The target is a Fido domain-containing protein from Patescibacteria group, and the binder is a 64-residue minibinder.

Target sequence: MPKYLSEAEILLIHSRVVDETGGLHGIRDWNAIQSVVGQPQQAVFGEELYPTLFLKAAVYARNIIAHHPFLDGNKRTGITVASVFLSDNGYAIEAKDGEFYELALRIAEDKLEYAEIAEWFESRTTKVRVAKPRGKRKKS

Starting binder sequence: MNKLQEIAEAIVEAARNGFDDESLKKARKVFKKHGFSDDELEKFISLFIRASKFLKKFKDIKFA

Predicted starting complex, target first:
Amino acid sequence: MPKYLSEAEILLIHSRVVDETGGLHGIRDWNAIQSVVGQPQQAVFGEELYPTLFLKAAVYARNIIAHHPFLDGNKRTGITVASVFLSDNGYAIEAKDGEFYELALRIAEDKLEYAEIAEWFESRTTKVRVAKPRGKRKKS
Amino acid sequence: MNKLQEIAEAIVEAARNGFDDESLKKARKVFKKHGFSDDELEKFISLFIRASKFLKKFKDIKFA
């Protein structure tokens, strides 16, 4: 079962984004927030509309960036929310400097489709082992 | 003020104080006020830290 982000978690990520990188705090469109929370797990007649983790991440990113639920920080928040979602579900995104910003601009200006965004995420992710210590326990 | 905004602000303020014992105590009071458990507080602190680490990788993020 995918681990989805709640409304509170998305708002916390946004608050962190604005606090660290600048911009106005605040919500512009609460309905857009509700859509972001619900849409990644939406199903019709028992079939998920976004059946892969990468499509779900793309929905998070695209909906935040394109629908502008916040006063500021929508690009940064959208990419961060999608990345945290993938990380919580066992995937780490690795991208070169500038690639995250460029993706956010393409979503906002070029209106990338969900499938294109999902392919971008999938091509740059690796599986992360859940809750596995890296090193030996040696102390002292 | 919206309770979710209060929770988010409490975590941000605790982080500004380095998550010291006093700041965590204040955050715990805000969480308890709104019916959130200590486990939920720990989850939100963990989320804040993970989001912060990711944002450090965004060297060129400077925009809304």
């Amino acid at each position: 079962m995918p681990k989805y982000l709640s409304e509170a978690e998305i708002l916390l990520i946004h608050s962190r984004v604005v606090d660290e990188t600048g911009g106005l705090h605040g919500i512009r469109d609460w309905n857009a927030i509700q859509s972001v929370v619900g849409q990644p797990q939406q199903a019709v007649f028992g079939e998920e509309l976004y059946p892969t983790l990468f499509l779900k991440a793309a929905v998070y990113a695209r909906n935040i960036i394109a629908h502008h639920p916040f006063l500021d920080g929508n690009k940064r928040t959208g990419i961060t929310v999608a990345s945290v979602f993938l990380s919580d579900n066992g995937y780490a995104i690795e991208a070169k400097d500038g690639e995250f910003y460029e993706l956010a601009l393409r979503i906002a200006e070029d209106k990338l489709e969900y499938a294109e965004i999902a392919e971008w995420f999938e091509s740059r992710t690796t599986k992360v082992r859940v809750a596995k210590p890296r090193g030996k326990r040696k102390k002292s | 003020m919206n309770k979710l905004q209060e929770i988010a602000e409490a975590i941000v303020e605790a982080a500004r104080n380095g998550f010291d014992d006093e700041s965590l105590k204040k955050a715990r009071k805000v969480f308890k006020k709104h019916g959130f458990s200590d486990d939920e507080l720990e989850k939100f602190i963990s989320l804040f830290i993970r989001a912060s680490k990711f944002l450090k990788k965004f060297k060129d993020i400077k925009f809304a």

Structures and effects alike are computed, not measured: each label comes from a structure prediction model's score for the interface, and no assay stands behind it.

## N2S/S52N/F54L

The first variant carries three mutations. In the template, the starting design, Asn2 lies near the binder's N-terminus and only grazes target Trp30. Ser52, on helix 3, hydrogen-bonds to target Arg16. Phe54, also on helix 3, fills a patch formed by target Ile79, Thr80, Ser83 and Phe100.

The predicted effect is negative, and the template stays unchanged. Asn52 keeps the hydrogen bond to target Arg16, while Ser2 makes no lasting contact. Leu54 now touches only Ser83 and Val84 of the target. The smaller, non-aromatic side chain probably covers less of the patch, but with three mutations together the loss cannot be assigned to F54L alone.

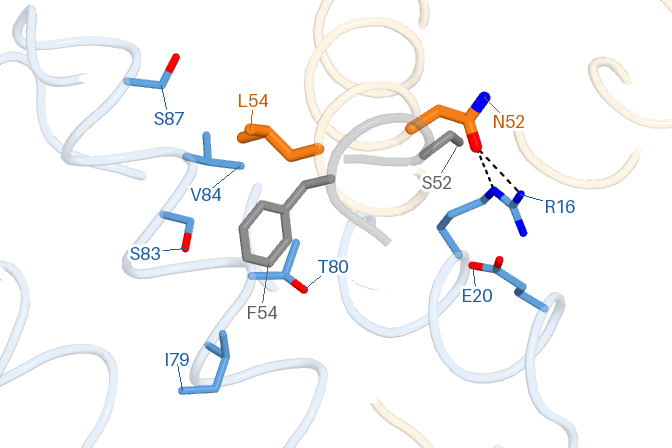
N2S/S52N/F54L: close-up of F54L and S52N, with the old side chains in gray, the new ones in orange and target residues including Arg16, Ile79, Thr80 and Ser83 in blue. Only one of the repeated predictions is pictured each time, with dashes for its possible hydrogen bonds; a bond that most other predictions lack is treated as absent in the text.

## L55Y

Leu55 sits on helix 3 of the binder, where it rests against target Arg16, Val17 and Glu20. This variant replaces it with tyrosine.

Here too the predicted effect is negative, so leucine remains. Tyr55 keeps all three neighbors, adds target Thr80 and gains a hydrogen bond to target Arg16. Meanwhile binder Ser52 loses its own hydrogen bond to that arginine, and binder Phe54 moves off target Phe100. A plausible reading is that the bulkier, more polar side chain disturbs its neighbors more than its new contacts repay.

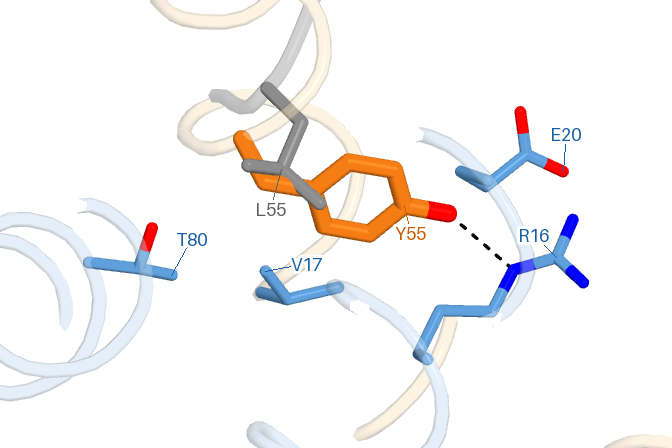
L55Y: close-up with target Arg16, Val17, Glu20 and Thr80.

## L4M/A8V/S52R

Two of these mutations fall on helix 1. Leu4 lies against target Glu7, Ala8 and Leu11, and Ala8 of the binder touches target Leu12. The third replaces Ser52 on helix 3, the hydrogen-bonding partner of target Arg16, with arginine.

The predicted effect is strongly negative, and none of the three is kept. The model does not place the new side chains reliably, so there are no contacts to interpret. One possible contributor is charge, since S52R sets a positive group where the template faces a target arginine, but the variant does not separate the three mutations.

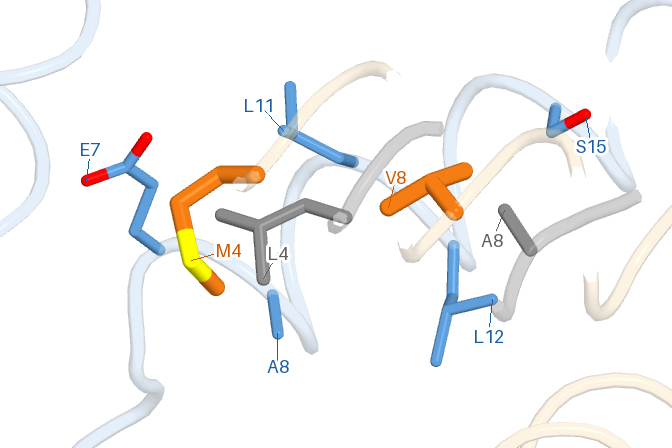
L4M/A8V/S52R: close-up of L4M and A8V with target Glu7, Ala8, Leu11, Leu12 and Ser15.

## R16L

Arg16 of the binder, on helix 1, forms a salt bridge with target Asp19. Leucine is nearly as long but carries no charge.

The predicted effect of this single mutation is negative; arginine stays. Leu16 finds no lasting partner on the target, and binder Ala8 loses its contact with target Leu12, although binder Leu47 gains one with target Val84. The likely cause is the lost ion pair, which an aliphatic side chain cannot replace.

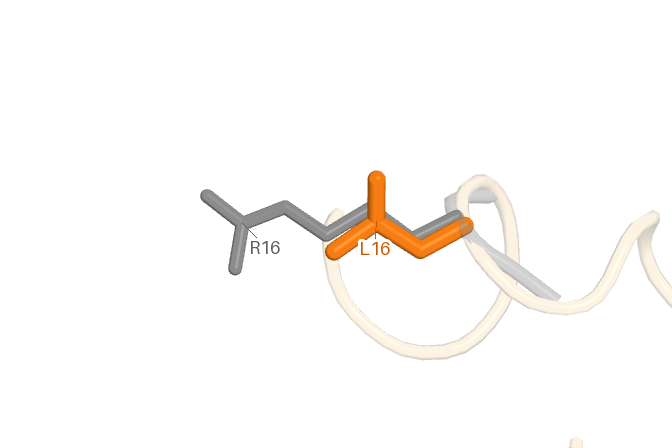
R16L: close-up with the old binder laid onto the new pose; no target residue is close enough to be drawn.

## L4K/F58R/F63Y

This variant changes three places at once. Leu4 on helix 1 covers target Glu7, Ala8 and Leu11. Phe58, in the loop before helix 4, lies against target Phe100. Phe63, on helix 4, stacks its side chain near target Tyr101, while its backbone hydrogen-bonds to target Arg76.

Taken together, the mutations have a predicted effect close to neutral, and the template is retained. Lys4 forms a salt bridge with target Glu7 but gives up Leu11. The side chain of Arg58 hydrogen-bonds to the target backbone at Ala95 and Lys96 and still touches Phe100. Tyr63, by contrast, keeps only a marginal contact with target Tyr101. Gains and losses may offset one another, though the variant cannot show which mutation contributes what.

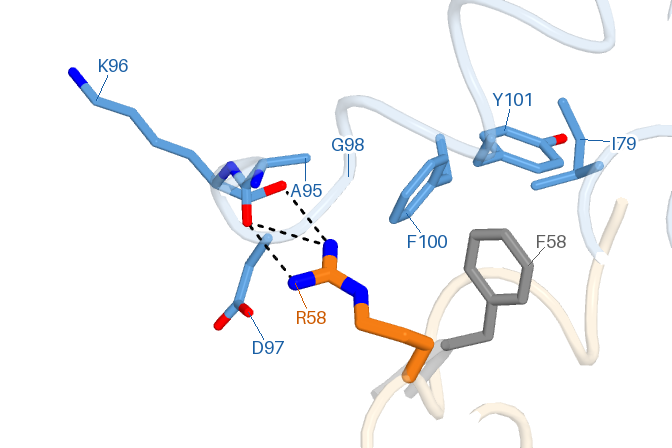
L4K/F58R/F63Y: close-up of F58R with target residues including Ala95, Lys96, Phe100 and Tyr101.

## R16I

Position 16 on helix 1 is tested again, now with isoleucine. The template's arginine still pairs with target Asp19.

The predicted effect is negative once more, and Arg16 is kept. Ile16 has no lasting contact with the target. Binder Ala8 and Phe48 both lose target Leu12, whereas Leu47 gains target Val84 and Ile61 gains target Tyr101. As with leucine, an uncharged side chain offers nothing to the aspartate, which probably accounts for much of the loss.

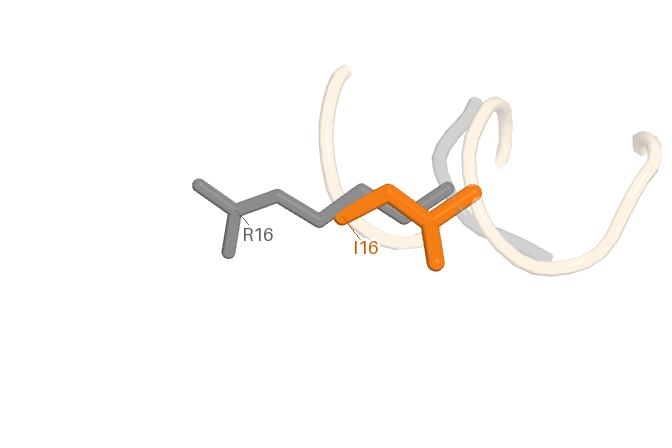
R16I: close-up with the old binder laid onto the new pose; no target residue is close enough to be drawn.

## D60H

Asp60 stands on helix 4, where its side chain hydrogen-bonds to the target backbone at Gly98. Histidine takes its place in this variant.

The predicted effect is negligible, and the template keeps aspartate. His60 leaves Gly98 and lies against target Asp97 instead. Nearby, the backbone of binder Ile61 gains a hydrogen bond to target Arg76, and its side chain reaches target Tyr101. These new contacts may compensate for the lost hydrogen bond.

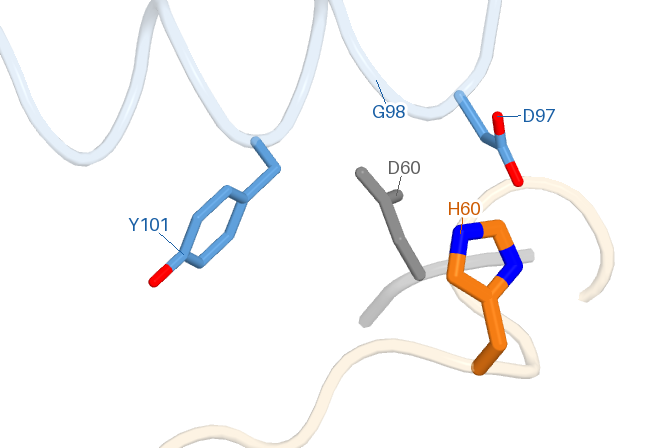
D60H: close-up with target Asp97, Gly98 and Tyr101.

## L55Q

Leu55 on helix 3, next to target Arg16, Val17 and Glu20, is now exchanged for glutamine, which is similar in size but polar.

A strongly negative effect is predicted, and leucine stays in the template. The new side chain has no reliable position in the model, so its contacts cannot be compared. The simplest inference is that this site needs an apolar side chain, since glutamine differs from leucine mainly in polarity.

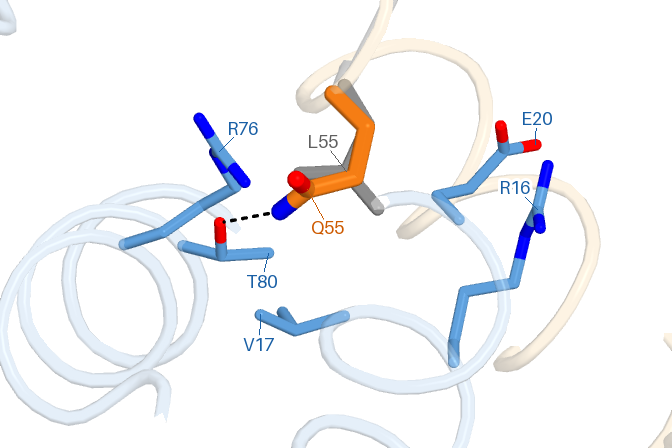
L55Q: close-up with target Arg16, Val17, Glu20, Arg76 and Thr80.

## R16Q/I61M/A64S

Arg16 on helix 1 again gives up its salt bridge with target Asp19, this time to glutamine. The same variant changes Ile61, which only grazes target Arg76 from helix 4, and Ala64, the C-terminal residue, which has no lasting contact.

The predicted effect is negative, and all three mutations are dropped. Gln16 and Ser64 make no lasting contact with the target, while Met61 reaches target Phe100. Binder Leu47 also loses target Leu12. The missing ion pair is a likely contributor, as at this position before, but the combination does not isolate it.

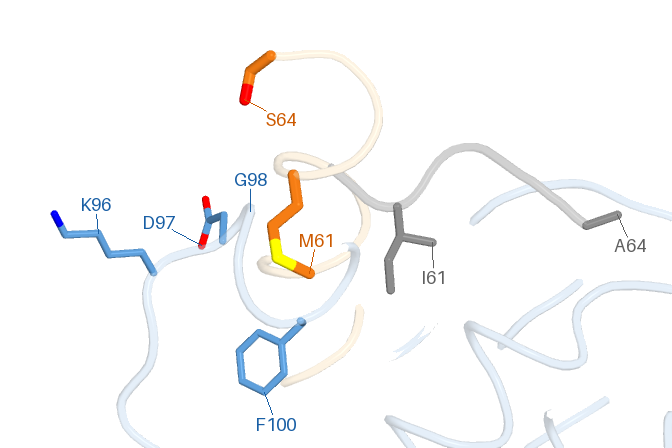
R16Q/I61M/A64S: close-up of I61M and A64S, the old binder laid onto the new pose, with target Lys96, Asp97, Gly98 and Phe100.

## Q5E

Gln5 lies near the start of helix 1 and has no lasting contact with the target. The mutation to glutamate changes its charge but hardly its size.

The predicted effect is positive, and Q5E enters the template. Glu5 now touches target Ile27. A new contact at a previously idle position may help, yet an acidic group beside an aliphatic one is not an obvious match, so the contacts explain the gain only in part.

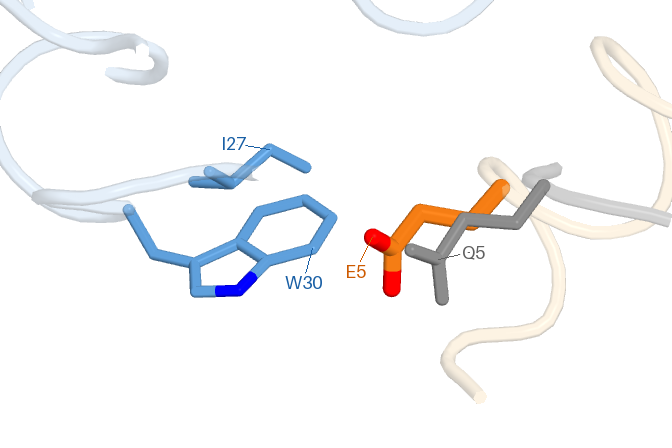
Q5E: close-up with target Ile27 and Trp30.

## A64L

With Glu5 in place, the next mutation returns to the C-terminus. Ala64 does little more than brush target Lys75, and leucine extends the side chain considerably.

The predicted effect is strongly positive, and A64L joins the template. Leu64 lies across target Lys75, Arg76, Tyr101, Ala104 and Leu105. Binder Ile61 also reaches target Phe100, and Asp60 touches target Tyr101, although Asp60 now sits close to the like charge of target Asp97. The larger apolar side chain probably covers a surface that alanine is too short to reach.

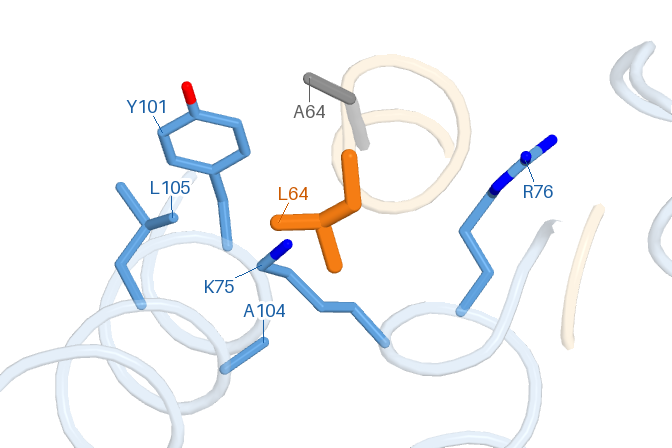
A64L: close-up with the old binder laid onto the new pose and target Lys75, Arg76, Tyr101, Ala104 and Leu105.

## R50L

Arg50, on helix 3, makes a salt bridge with target Asp88. The variant substitutes leucine.

The predicted effect is negative, and arginine is retained. Leu50 touches target Val84, Ser87 and Asp88, and binder Lys43 gains a salt bridge with target Glu9. On helix 1, however, Glu5 loses target Trp30 and Val12 loses target Ser15 and Asp19. Apolar contact with an aspartate is likely a poor substitute for a charge pair.

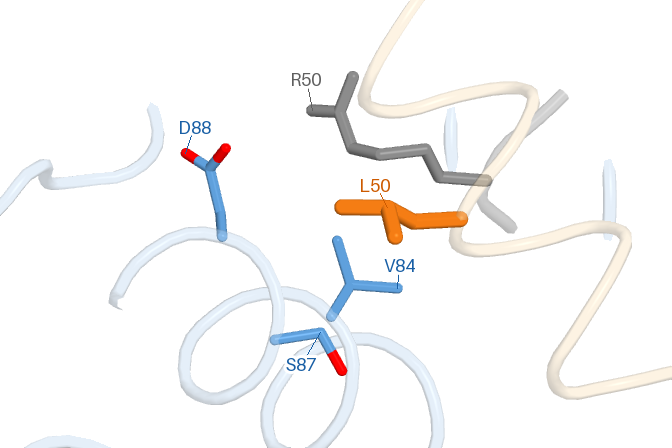
R50L: close-up with target Val84, Ser87 and Asp88.

## F44L/F58H/K62L

Three mutations are combined here. Phe44 on helix 3 covers target Ala8, Glu9 and Leu12. Phe58, in the loop, lies against target Ala95 and Phe100. Lys62, on helix 4, rests on target Thr21.

The predicted effect is positive, and all three are carried forward. Leu44 preserves every contact of the phenylalanine, His58 keeps target Phe100 but not Ala95, and Leu62 adds target Glu20 to Thr21. Binder Leu55 also gains target Thr80 while losing Glu20. Some contacts vanish elsewhere, so the contacts do not clearly explain the improvement, and it belongs to the trio rather than to any one member.

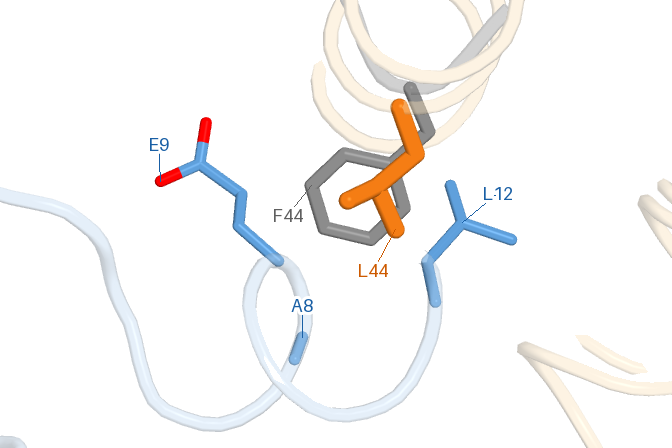
F44L/F58H/K62L: close-up of F44L with target Ala8, Glu9 and Leu12.

## L55K

In the updated template, Leu55 on helix 3 touches target Arg16, Val17 and Thr80. Lysine brings a positive charge to this site.

The predicted effect is strongly negative, and leucine remains. Lys55 forms a salt bridge with target Glu20 but also sits close to target Arg16, a like charge. Binder Ile61 and Leu62 lose contacts as well. Repulsion from the arginine, together with the loss of an apolar side chain, probably outweighs the new ion pair.

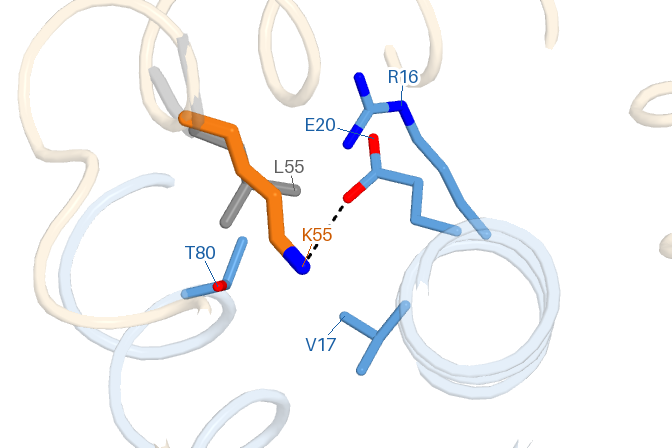
L55K: close-up with target Arg16, Val17, Glu20 and Thr80.

## F48Y

Phe48, on helix 3, lies against target Leu12 and Arg16. Tyrosine keeps the ring and adds a hydroxyl group.

The predicted effect is essentially neutral, so the template does not change. Tyr48 touches the same two target residues, which suggests that the aromatic ring supplies most of what matters here.

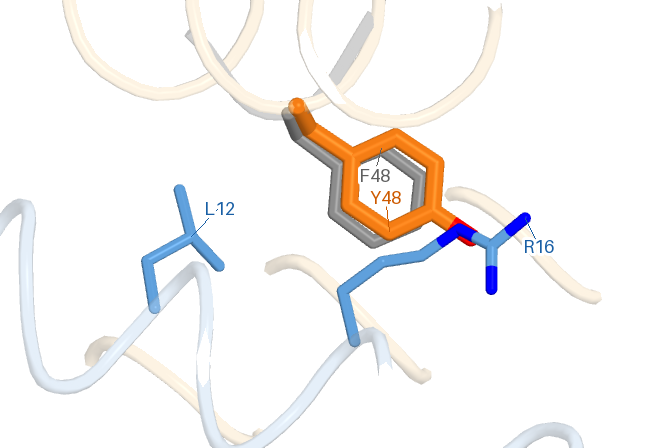
F48Y: close-up with target Leu12 and Arg16.

## D60E

Asp60 on helix 4 now hydrogen-bonds through its side chain to the target backbone at Gly98, Phe100 and Tyr101, despite the nearby negative charge of target Asp97. Glutamate retains the charge on a longer side chain.

Little or no effect is predicted, and aspartate stays. Glu60 makes the same hydrogen bonds and remains close to target Asp97, while binder Phe63 loses target Tyr101. The shared acidic group likely explains why the two behave alike.

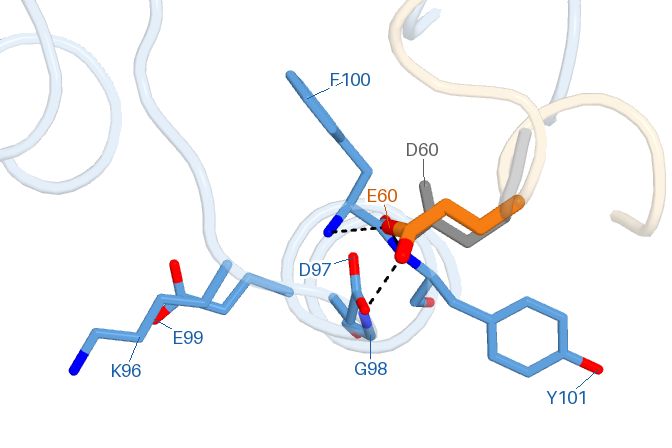
D60E: close-up with target residues including Asp97, Gly98, Phe100 and Tyr101.

## L47A

Leu47, on helix 3, covers target Glu9, Leu12 and Ile13. Alanine removes most of that side chain.

The predicted effect is strongly negative, and leucine is kept. Ala47 touches only target Glu9. On helix 1, Glu5 loses target Ile27, and Val12 loses target Ser15 and Asp19. The likely reason is lost apolar cover over target Leu12 and Ile13.

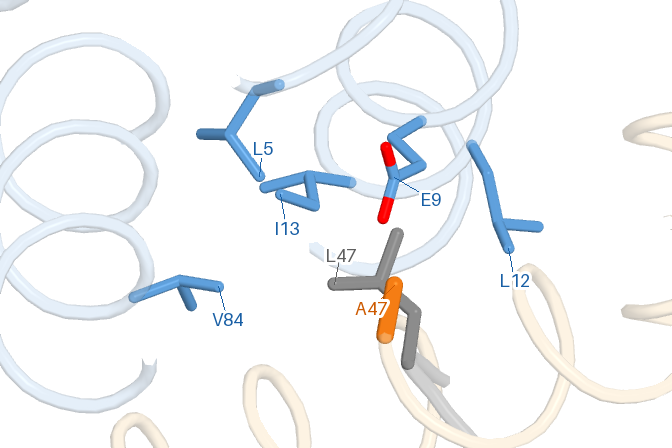
L47A: close-up with target Leu5, Glu9, Leu12, Ile13 and Val84.

## L64M

Leu64, the C-terminal residue gained earlier, rests on target Lys75, Arg76, Tyr101 and Ala104. Methionine is also apolar and of similar size.

The predicted effect is close to zero, and leucine stays. Met64 keeps those four contacts and adds target Ile79 and Phe100, but binder Asp60 loses its hydrogen bonds to the target backbone at Phe100 and Tyr101. These changes may cancel.

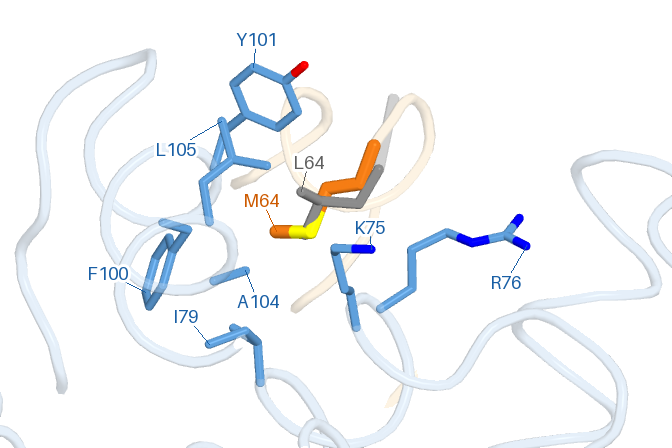
L64M: close-up with target residues including Lys75, Arg76, Ile79, Phe100, Tyr101 and Ala104.

## The final design

The template left standing is the best design overall. It carries Q5E, F44L, F58H, K62L and A64L, and its predicted improvement over the starting design is large.

Final binder sequence: MNKLEEIAEAIVEAARNGFDDESLKKARKVFKKHGFSDDELEKLISLFIRASKFLKKHKDILFL

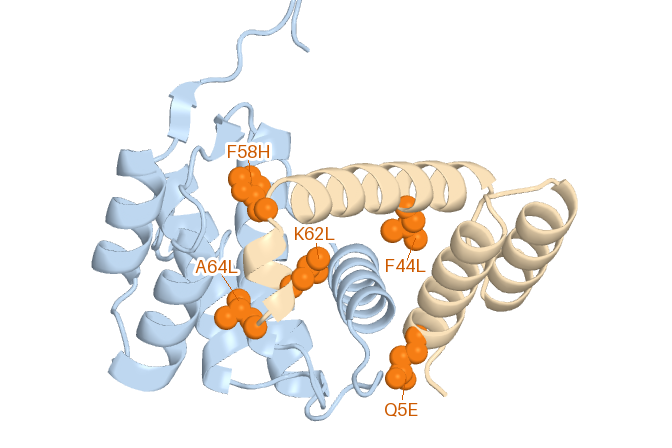
The whole final complex, with the target in pale blue, the binder in pale orange and the side chains that differ from the start as orange spheres.

## What this target wants from a binder

The predictions favor an apolar core on helix 3, flanked by well-placed charges. Leu47 covers target Leu12 and Ile13, and cutting it back to alanine is strongly unfavorable. Leu55 sits beside target Arg16 and Val17, where tyrosine, glutamine and lysine all do worse; a medium-sized aliphatic side chain is the safest choice, and a positive charge should be avoided. Position 48 accepts either phenylalanine or tyrosine.

Two arginines appear to earn their place by pairing with target acids: Arg16 with Asp19 and Arg50 with Asp88. Leucine at either position is predicted to weaken the interface, as is isoleucine at position 16. Glutamine at position 16 also appears in a losing variant, though alongside other mutations.

The C-terminal residue offers the clearest single gain. A large apolar side chain, leucine or methionine, suits the surface around target Lys75, Arg76, Tyr101 and Ala104, whereas alanine leaves it mostly uncovered. Glutamate at position 5 is also favored, for reasons the contacts only partly reveal. Position 60 is tolerant: aspartate, glutamate and histidine score alike.

Other positions remain less certain because their mutations are tested only in combination. Leu44, His58 and Leu62 are favored as a set. Phenylalanine at position 54 covers more of its patch than leucine does, but its separate value is unproven, as are the individual effects of changes at positions 4, 8, 52, 61 and 63. For a new binder, the predictions favor keeping the helix 3 leucines and both arginine pairs first, then extending apolar cover at the C-terminus.